Mutating an antibody against a 4Fe-4S dicluster protein

The surface our antibody Fv covers is a patch of helices and loops, mixing aromatic and aliphatic side chains with glutamates, on a 4Fe-4S dicluster domain-containing protein from Balneolaceae.

Target sequence: MALLITDDCINCGYCLVECPNQAIYEPDMEWSLAEGTRLKGRVMVGEGREINAKKFHPPLSKQYHFIVPEKCSECKGAYDMPQCAEVCPNPESLRTGRHSEKIIGLLLKQFHMNPDVNE

Starting antibody: VH: EVQLVESGGGLVQPGGSLRLSCAASGFTLSYSNMHWVRQAPGKGLEWVASIFTNGSFTSYADSVKGRFTISADTSKNTAYLQMNSLRAEDTAVYYCARSVYVSRGYPGRAGAIDYWGQGTLVTVSS VL: DIQMTQSPSSLSASVGDRVTITCRASQSSSKYFAWYQQKPGKAPKLLIYSGTNLESGVPSRFSGSRSGTDFTLTISSLQPEDFATYYCQQAVPKLLLWTFGQGTKVEIK

A model of the two together, with the target as the first chain:
Amino acid sequence: MALLITDDCINCGYCLVECPNQAIYEPDMEWSLAEGTRLKGRVMVGEGREINAKKFHPPLSKQYHFIVPEKCSECKGAYDMPQCAEVCPNPESLRTGRHSEKIIGLLLKQFHMNPDVNE
Amino acid sequence: EVQLVESGGGLVQPGGSLRLSCAASGFTLSYSNMHWVRQAPGKGLEWVASIFTNGSFTSYADSVKGRFTISADTSKNTAYLQMNSLRAEDTAVYYCARSVYVSRGYPGRAGAIDYWGQGTLVTVSS
Amino acid sequence: DIQMTQSPSSLSASVGDRVTITCRASQSSSKYFAWYQQKPGKAPKLLIYSGTNLESGVPSRFSGSRSGTDFTLTISSLQPEDFATYYCQQAVPKLLLWTFGQGTKVEIK
């Protein structure tokens, strides 16, 4: 259940600093799995999809900061609460995603991306 | 080249009004966080107001709340500070400033100011 | 209320001296802490961000450090061009608030 940034975002950038996996990008920026993680090679990203960790993908928003769902663990295994939400000045900017992930899956996701990050 | 050019300073009587302008070049105001910071003669820096140009979100120092209004016109790439009910203690050089966007190369620069204008003097005196 | 206590208010030092300026934040520690240099008649210039990170183009004799809520700017070997006033600054993201220290004027003997 990755977090989503809505169009209520004010583009302040504070959330970018706090994300343990660099899942949050500036508007109009291409993204990759490898940035901010230890992910390498071909990576399974759910629903049977496999992508190369170093491949860059189109931005998910041209106007707002955005969260890459494949890089978002909801901070499970690293922090008690999502760190982006702890610094966001406009809480309407953040919502839970459309589909849920089990906590074990989120913990494994965090471990595979950045196992040494914690409070 | 990023540049911020303030204008609109001058002499004004107490209770009067003045509007400052900050013309930006070298970047687009639409994706920027802009600030006004003032410095009274012989004194330190004081934050005055901020605008996050997406959605016109604003914040103000307690000393100016209710009297000053920060705004932006993204079509003119210009930020403004409307100052009403001016007081002698508002006398200062007013700087326009841009906070650093966080980027991959410089995480943690959010909240720091990387570009400042030259400043414009506002004198509030009878 | 956010308060920053910067000390000393002024100091005089010789070329080559080690200079230390301290800023105490009144709130919980914040990685959104910066140091600025301002020369007479000029706008401020960013030196240090996130308490410890040197801005591009700033000489390596400048450094920032943190212990709890105490932040320190150090000039390891003062140069004639370092004559200026120095300011600390904190941002509080959740509150959209900004505050500056009172400033420290560094005079060269």

Every structure and binding outcome here is a computational estimate, and none has been measured. Residues are numbered sequentially along each chain. Each design is compared with the parent sequence, the best so far, which changes only where stated.

Design 1. Heavy-chain Asn33 grazes target Ile10, Asn11 and Cys12, and heavy-chain Tyr101 grazes target Asn11 and Glu26. Do Asn33Leu and Tyr101Leu leave binding intact? Result: Yes, and predicted binding improves, making this the parent sequence. Both leucines make only light contact, but heavy-chain Phe52 now rests against target Tyr14, and hydrogen bonds form to the target backbone at Ile10 and Val17. The pair may help its neighbours settle.

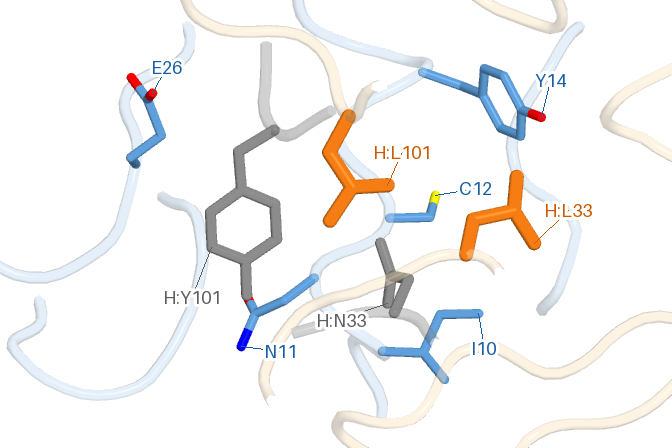
Heavy-chain Tyr101Leu and Asn33Leu, old side chains gray and new orange, with target Ile10, Asn11, Cys12, Tyr14 and Glu26 in blue. Here and below, any dashes link polar atoms that lie close in one sampled model; the text goes by what most predictions agree on, which may be fewer bonds.

Design 2. Heavy-chain Asn54, in CDR-H2, hydrogen-bonds to the backbone of target Ile10. If the binder carried Asn54Ile, would binding get stronger? Result: No, predicted binding stays about the same. The bond goes, but heavy-chain Phe57 reaches target Pro89, so added packing may compensate.

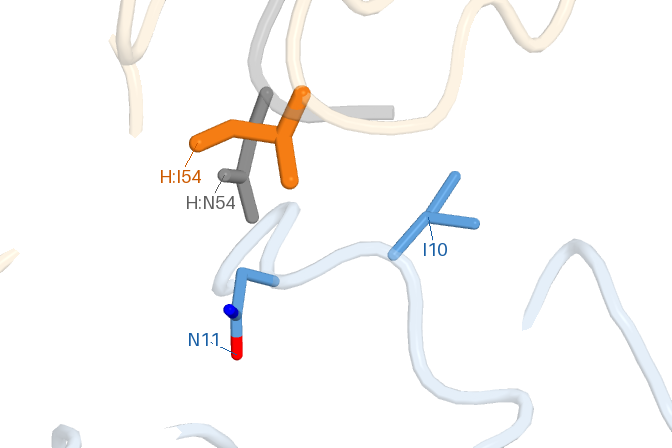
Heavy-chain Asn54Ile with target Ile10 and Asn11.

Design 3. Heavy-chain Val102, in CDR-H3, lies against target Gly13, Leu16 and Val17. Does Val102Ile cost us anything? Result: No cost; modelled binding holds. Isoleucine adds target Tyr14 to those contacts while light-chain Tyr32 loses target Val17, plausibly an even trade.

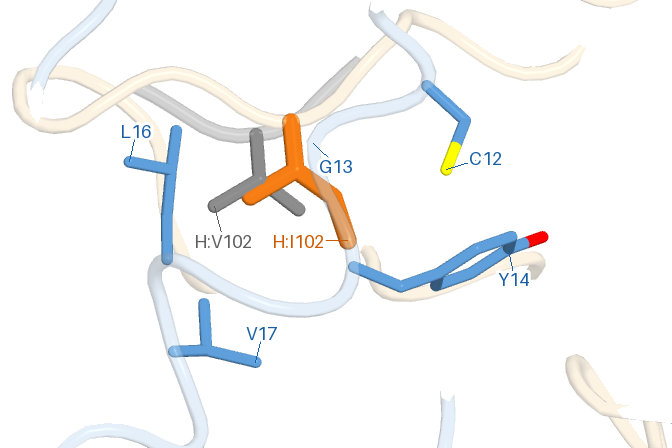
Heavy-chain Val102Ile with target Gly13, Tyr14, Leu16 and Val17.

Design 4. Heavy-chain Arg104 leans on target Tyr25 and forms a salt bridge with Glu35. If we swap in Arg104Leu, does the binder hold on any differently? Result: Not really; the predicted hold is much as before. Leucine meets target Leu16, Gln22, Tyr25 and Met29, and its backbone hydrogen-bonds to Glu26, perhaps offsetting the lost salt bridge.

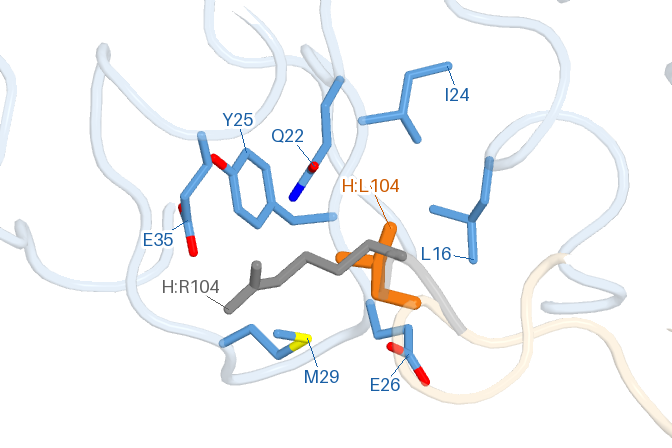
Heavy-chain Arg104Leu with target Leu16, Gln22, Tyr25, Glu26, Met29 and Glu35.

Design 5. Heavy-chain Ser103 brushes target Leu16 and Glu26, while light-chain Ala91, in CDR-L3, has no lasting contact. Do Ser103Thr and Ala91Phe make a stronger or weaker binder? Result: Stronger, by prediction, and both are carried forward. Threonine sits much as serine does, whereas phenylalanine packs against target Tyr14, which loses heavy-chain Ala110 and light-chain Tyr32 as packing partners. Aromatic contact is a plausible reason, though neither mutation is tested alone.

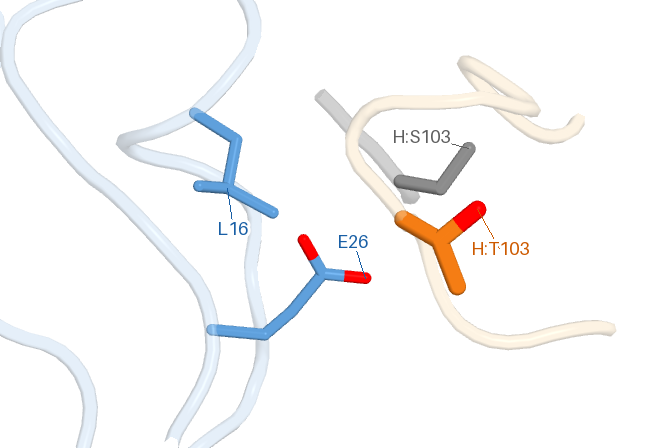
Heavy-chain Ser103Thr with target Leu16 and Glu26.

Design 6. Light-chain Tyr32, in CDR-L1, hydrogen-bonds to target Glu18, and light-chain Lys94 skims target Ala85 through Pro89. True or false: Tyr32Val with Lys94Asp strengthens binding. Result: False; predicted binding is far weaker, with no reliable placement on the target. Valine cannot supply that hydrogen bond, and aspartate may repel target Glu86. Either could be responsible.

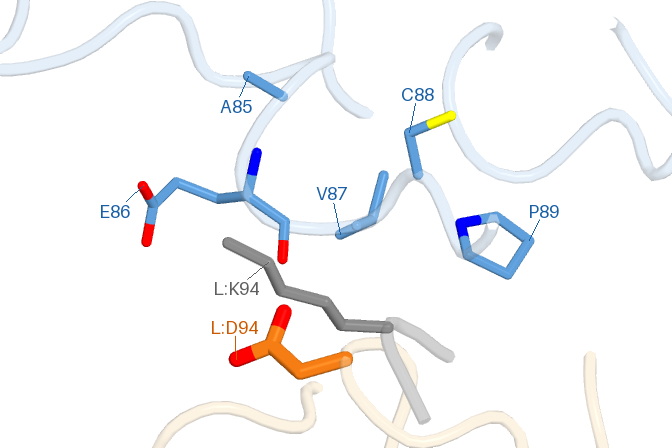
Light-chain Lys94Asp, laid onto the parent's pose, with target Ala85 through Pro89.

Design 7. Consider light-chain Tyr32 alone, with its bond to target Glu18. Does Tyr32His leave binding intact? Result: No, it severely impairs modelled binding, and the complex's arrangement becomes uncertain. Histidine can donate a hydrogen bond, but may be too short to reach the glutamate.

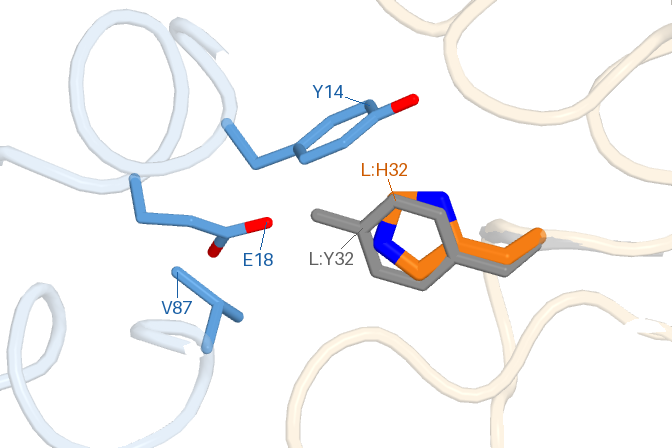
Light-chain Tyr32His, laid onto the parent's pose, with target Tyr14, Glu18 and Val87.

Design 8. Heavy-chain Arg104 now hydrogen-bonds to target Gln22, Ile24 and Glu26, despite the target's like-charged Lys71 nearby. Light-chain Pro93 sits against target Tyr14 and Val87. Would Arg104Tyr with Pro93Leu strengthen binding? Result: No, it is predicted to weaken sharply, leaving no trustworthy contacts to read. The earlier tolerance of leucine at heavy-chain 104 casts suspicion on losing the proline, but tyrosine may also fit poorly.

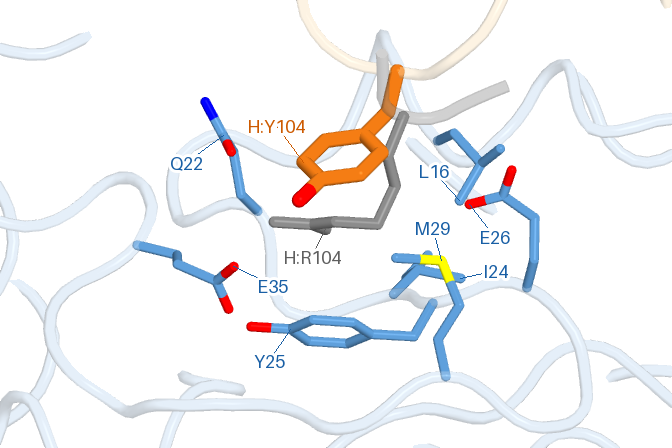
Heavy-chain Arg104Tyr, laid onto the parent's pose, with target Gln22, Ile24, Tyr25, Glu26 and Met29.

Design 9. Return to light-chain Tyr32, the partner of target Glu18. Does Tyr32Leu cost us anything? Result: Yes, much of the predicted binding is lost, and no dependable pose emerges. Neither leucine's hydrophobic bulk nor histidine's polar ring suffices, suggesting that the site needs tyrosine's reach and hydroxyl together.

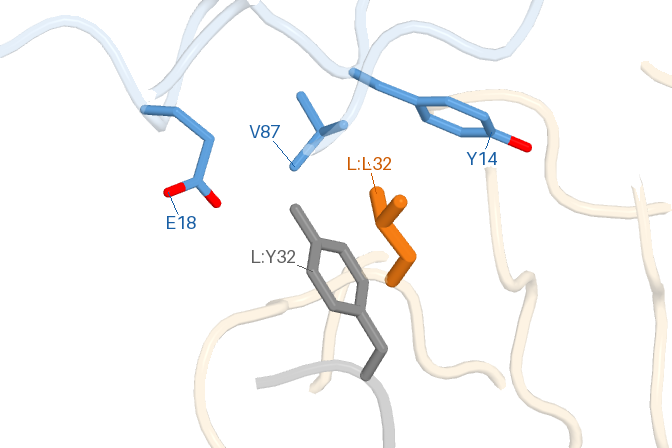
Light-chain Tyr32Leu with target Tyr14, Glu18 and Val87.

Design 10. Heavy-chain Val102 now contacts target Gly13, Tyr14 and Leu16. With Val102Pro, does the binder hold on any differently? Result: Yes, it is predicted to hold better, and becomes the parent sequence. Proline keeps Gly13 and Tyr14, while heavy-chain Leu101 and Thr103 settle against target Tyr14 and Glu26 respectively. Since the bulkier isoleucine brings no gain, proline probably helps by constraining the loop.

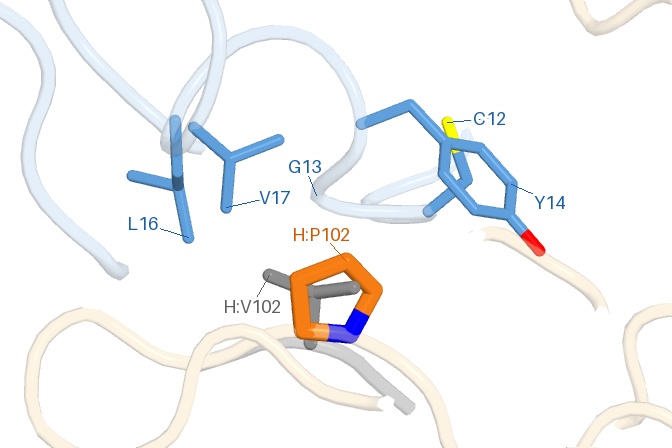
Heavy-chain Val102Pro with target Gly13, Tyr14 and Leu16.

Design 11. Heavy-chain Thr103 rests on target Glu26, and light-chain Pro93 on target Tyr14 and Val87. Is a design with Thr103Ser and Pro93Arg stronger or weaker than the parent sequence? Result: Far weaker, as computed. Serine only grazes Glu26, the new arginine loses Tyr14, and heavy-chain Arg104 loses its bonds to the target backbone. Earlier parents tolerate serine, so Pro93Arg seems the likelier cause, though it is not isolated.

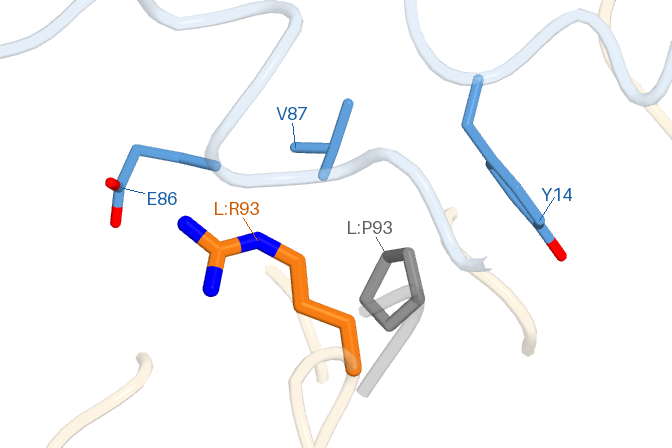
Light-chain Pro93Arg with target Tyr14, Glu86 and Val87.

Design 12. Heavy-chain Gly55 makes no consistent contact, and heavy-chain Pro107 just reaches target Val17. True or false: Gly55Lys with Pro107Ile strengthens binding. Result: False; predicted binding is essentially unchanged. Isoleucine stays peripheral, while lysine lies along target Ile10 and bonds to the backbone of Asp7. Heavy-chain Leu101 shifts from target Tyr14 to Cys12, possibly cancelling any gain.

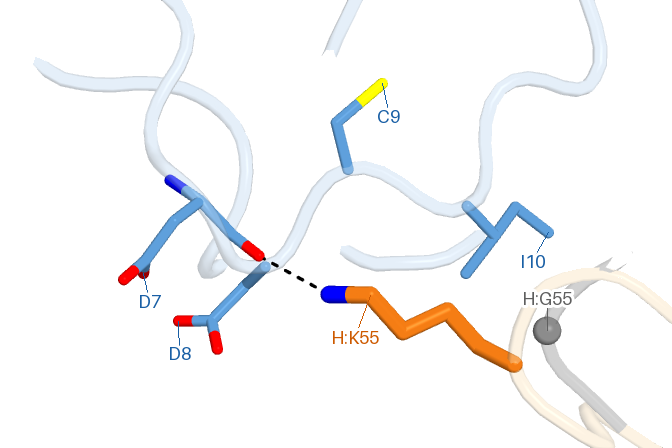
Heavy-chain Gly55Lys with target Asp7 through Ile10.

Design 13. Heavy-chain Phe57 covers target Ile10, and heavy-chain Thr103 meets target Glu26. Do Phe57Ile and Thr103Asp leave binding intact? Result: No, they greatly impair predicted binding. Isoleucine keeps the Ile10 contact, but aspartate puts a negative charge beside Glu26. Repulsion is the likely explanation, although losing the aromatic ring may contribute.

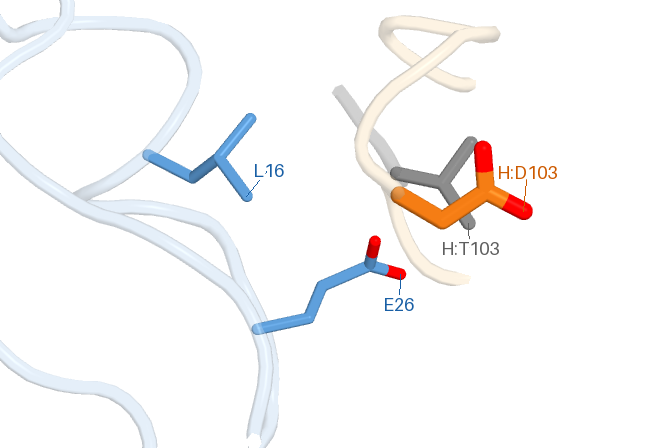
Heavy-chain Thr103Asp with target Leu16 and Glu26.

Design 14. Heavy-chain Ala110 brushes target Tyr14, and light-chain Phe91 presses against it. If the binder carried Ala110Trp and Phe91Met, would binding get stronger? Result: No, it is expected to weaken. Both new side chains contact Tyr14, and tryptophan adds target Val17, but heavy-chain Leu101 and Thr103 lose their packing against target Tyr14 and Glu26. Tryptophan may crowd the loop, or methionine may replace the ring poorly.

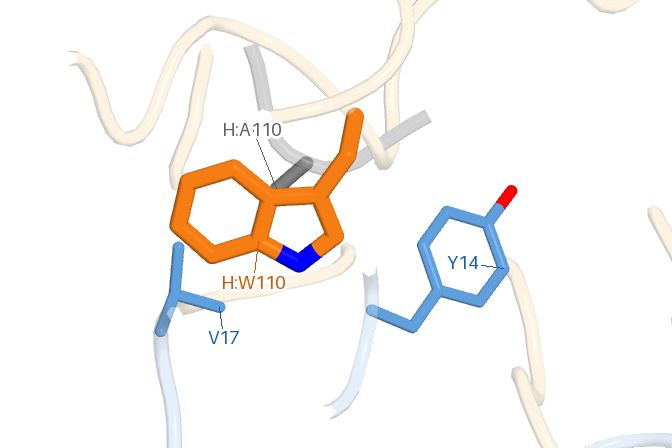
Heavy-chain Ala110Trp with target Tyr14 and Val17.

Design 15. Heavy-chain Gly55 has no regular partner, while heavy-chain Phe57 lies on target Ile10. Do Gly55Lys and Phe57Tyr cost us anything? Result: No cost; computed binding holds level. Lysine bonds to the target backbone at Asp7 and Cys9, and tyrosine keeps Ile10 while adding target Asn90. The contacts do not explain why these additions bring no gain.

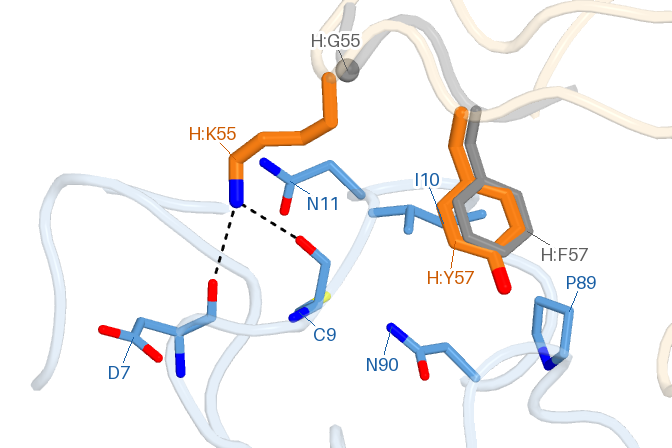
Heavy-chain Phe57Tyr and Gly55Lys with target Asp7, Cys9, Ile10 and Asn90.

The best overall is design 10, predicted to bind far better than the start, with a confidently modelled interface. It carries heavy-chain Asn33Leu, Tyr101Leu, Val102Pro and Ser103Thr, plus light-chain Ala91Phe.

Final antibody: VH: EVQLVESGGGLVQPGGSLRLSCAASGFTLSYSLMHWVRQAPGKGLEWVASIFTNGSFTSYADSVKGRFTISADTSKNTAYLQMNSLRAEDTAVYYCARSVLPTRGYPGRAGAIDYWGQGTLVTVSS VL: DIQMTQSPSSLSASVGDRVTITCRASQSSSKYFAWYQQKPGKAPKLLIYSGTNLESGVPSRFSGSRSGTDFTLTISSLQPEDFATYYCQQFVPKLLLWTFGQGTKVEIK

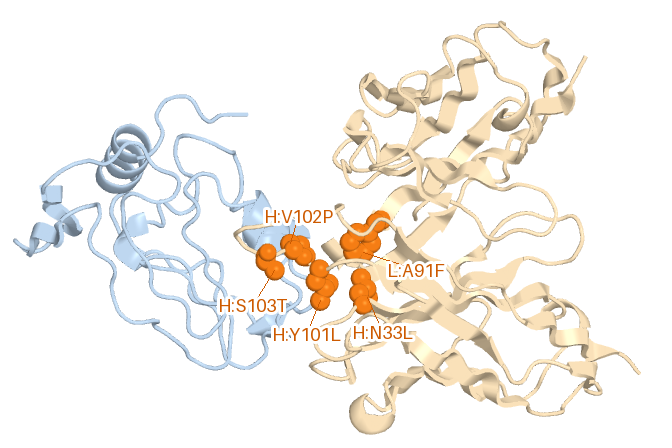
The final complex, target pale blue and binder pale orange, with side chains that differ from the start as orange spheres.

So what does this target want? The predictions favor aromatic and nonpolar side chains around target Tyr14: heavy-chain Phe52, Leu101 and Pro102, and light-chain Phe91 and Pro93. They favor light-chain Tyr32 and Lys31 to give target Glu18 a hydrogen bond and a salt bridge. Hydrophobic heavy-chain Phe57 and light-chain Leu96 cover target Ile10 and Pro89. Near target Glu26, they favor a small, uncharged threonine at heavy-chain 103, followed by arginine, though leucine serves comparably in an earlier parent.

The predictions argue against replacing light-chain Tyr32. On the less certain evidence of paired mutations, they also discourage replacing light-chain Pro93, placing acids near the target's glutamates, and crowding Tyr14. Extra contacts from heavy-chain 55 and 57 bring no predicted benefit.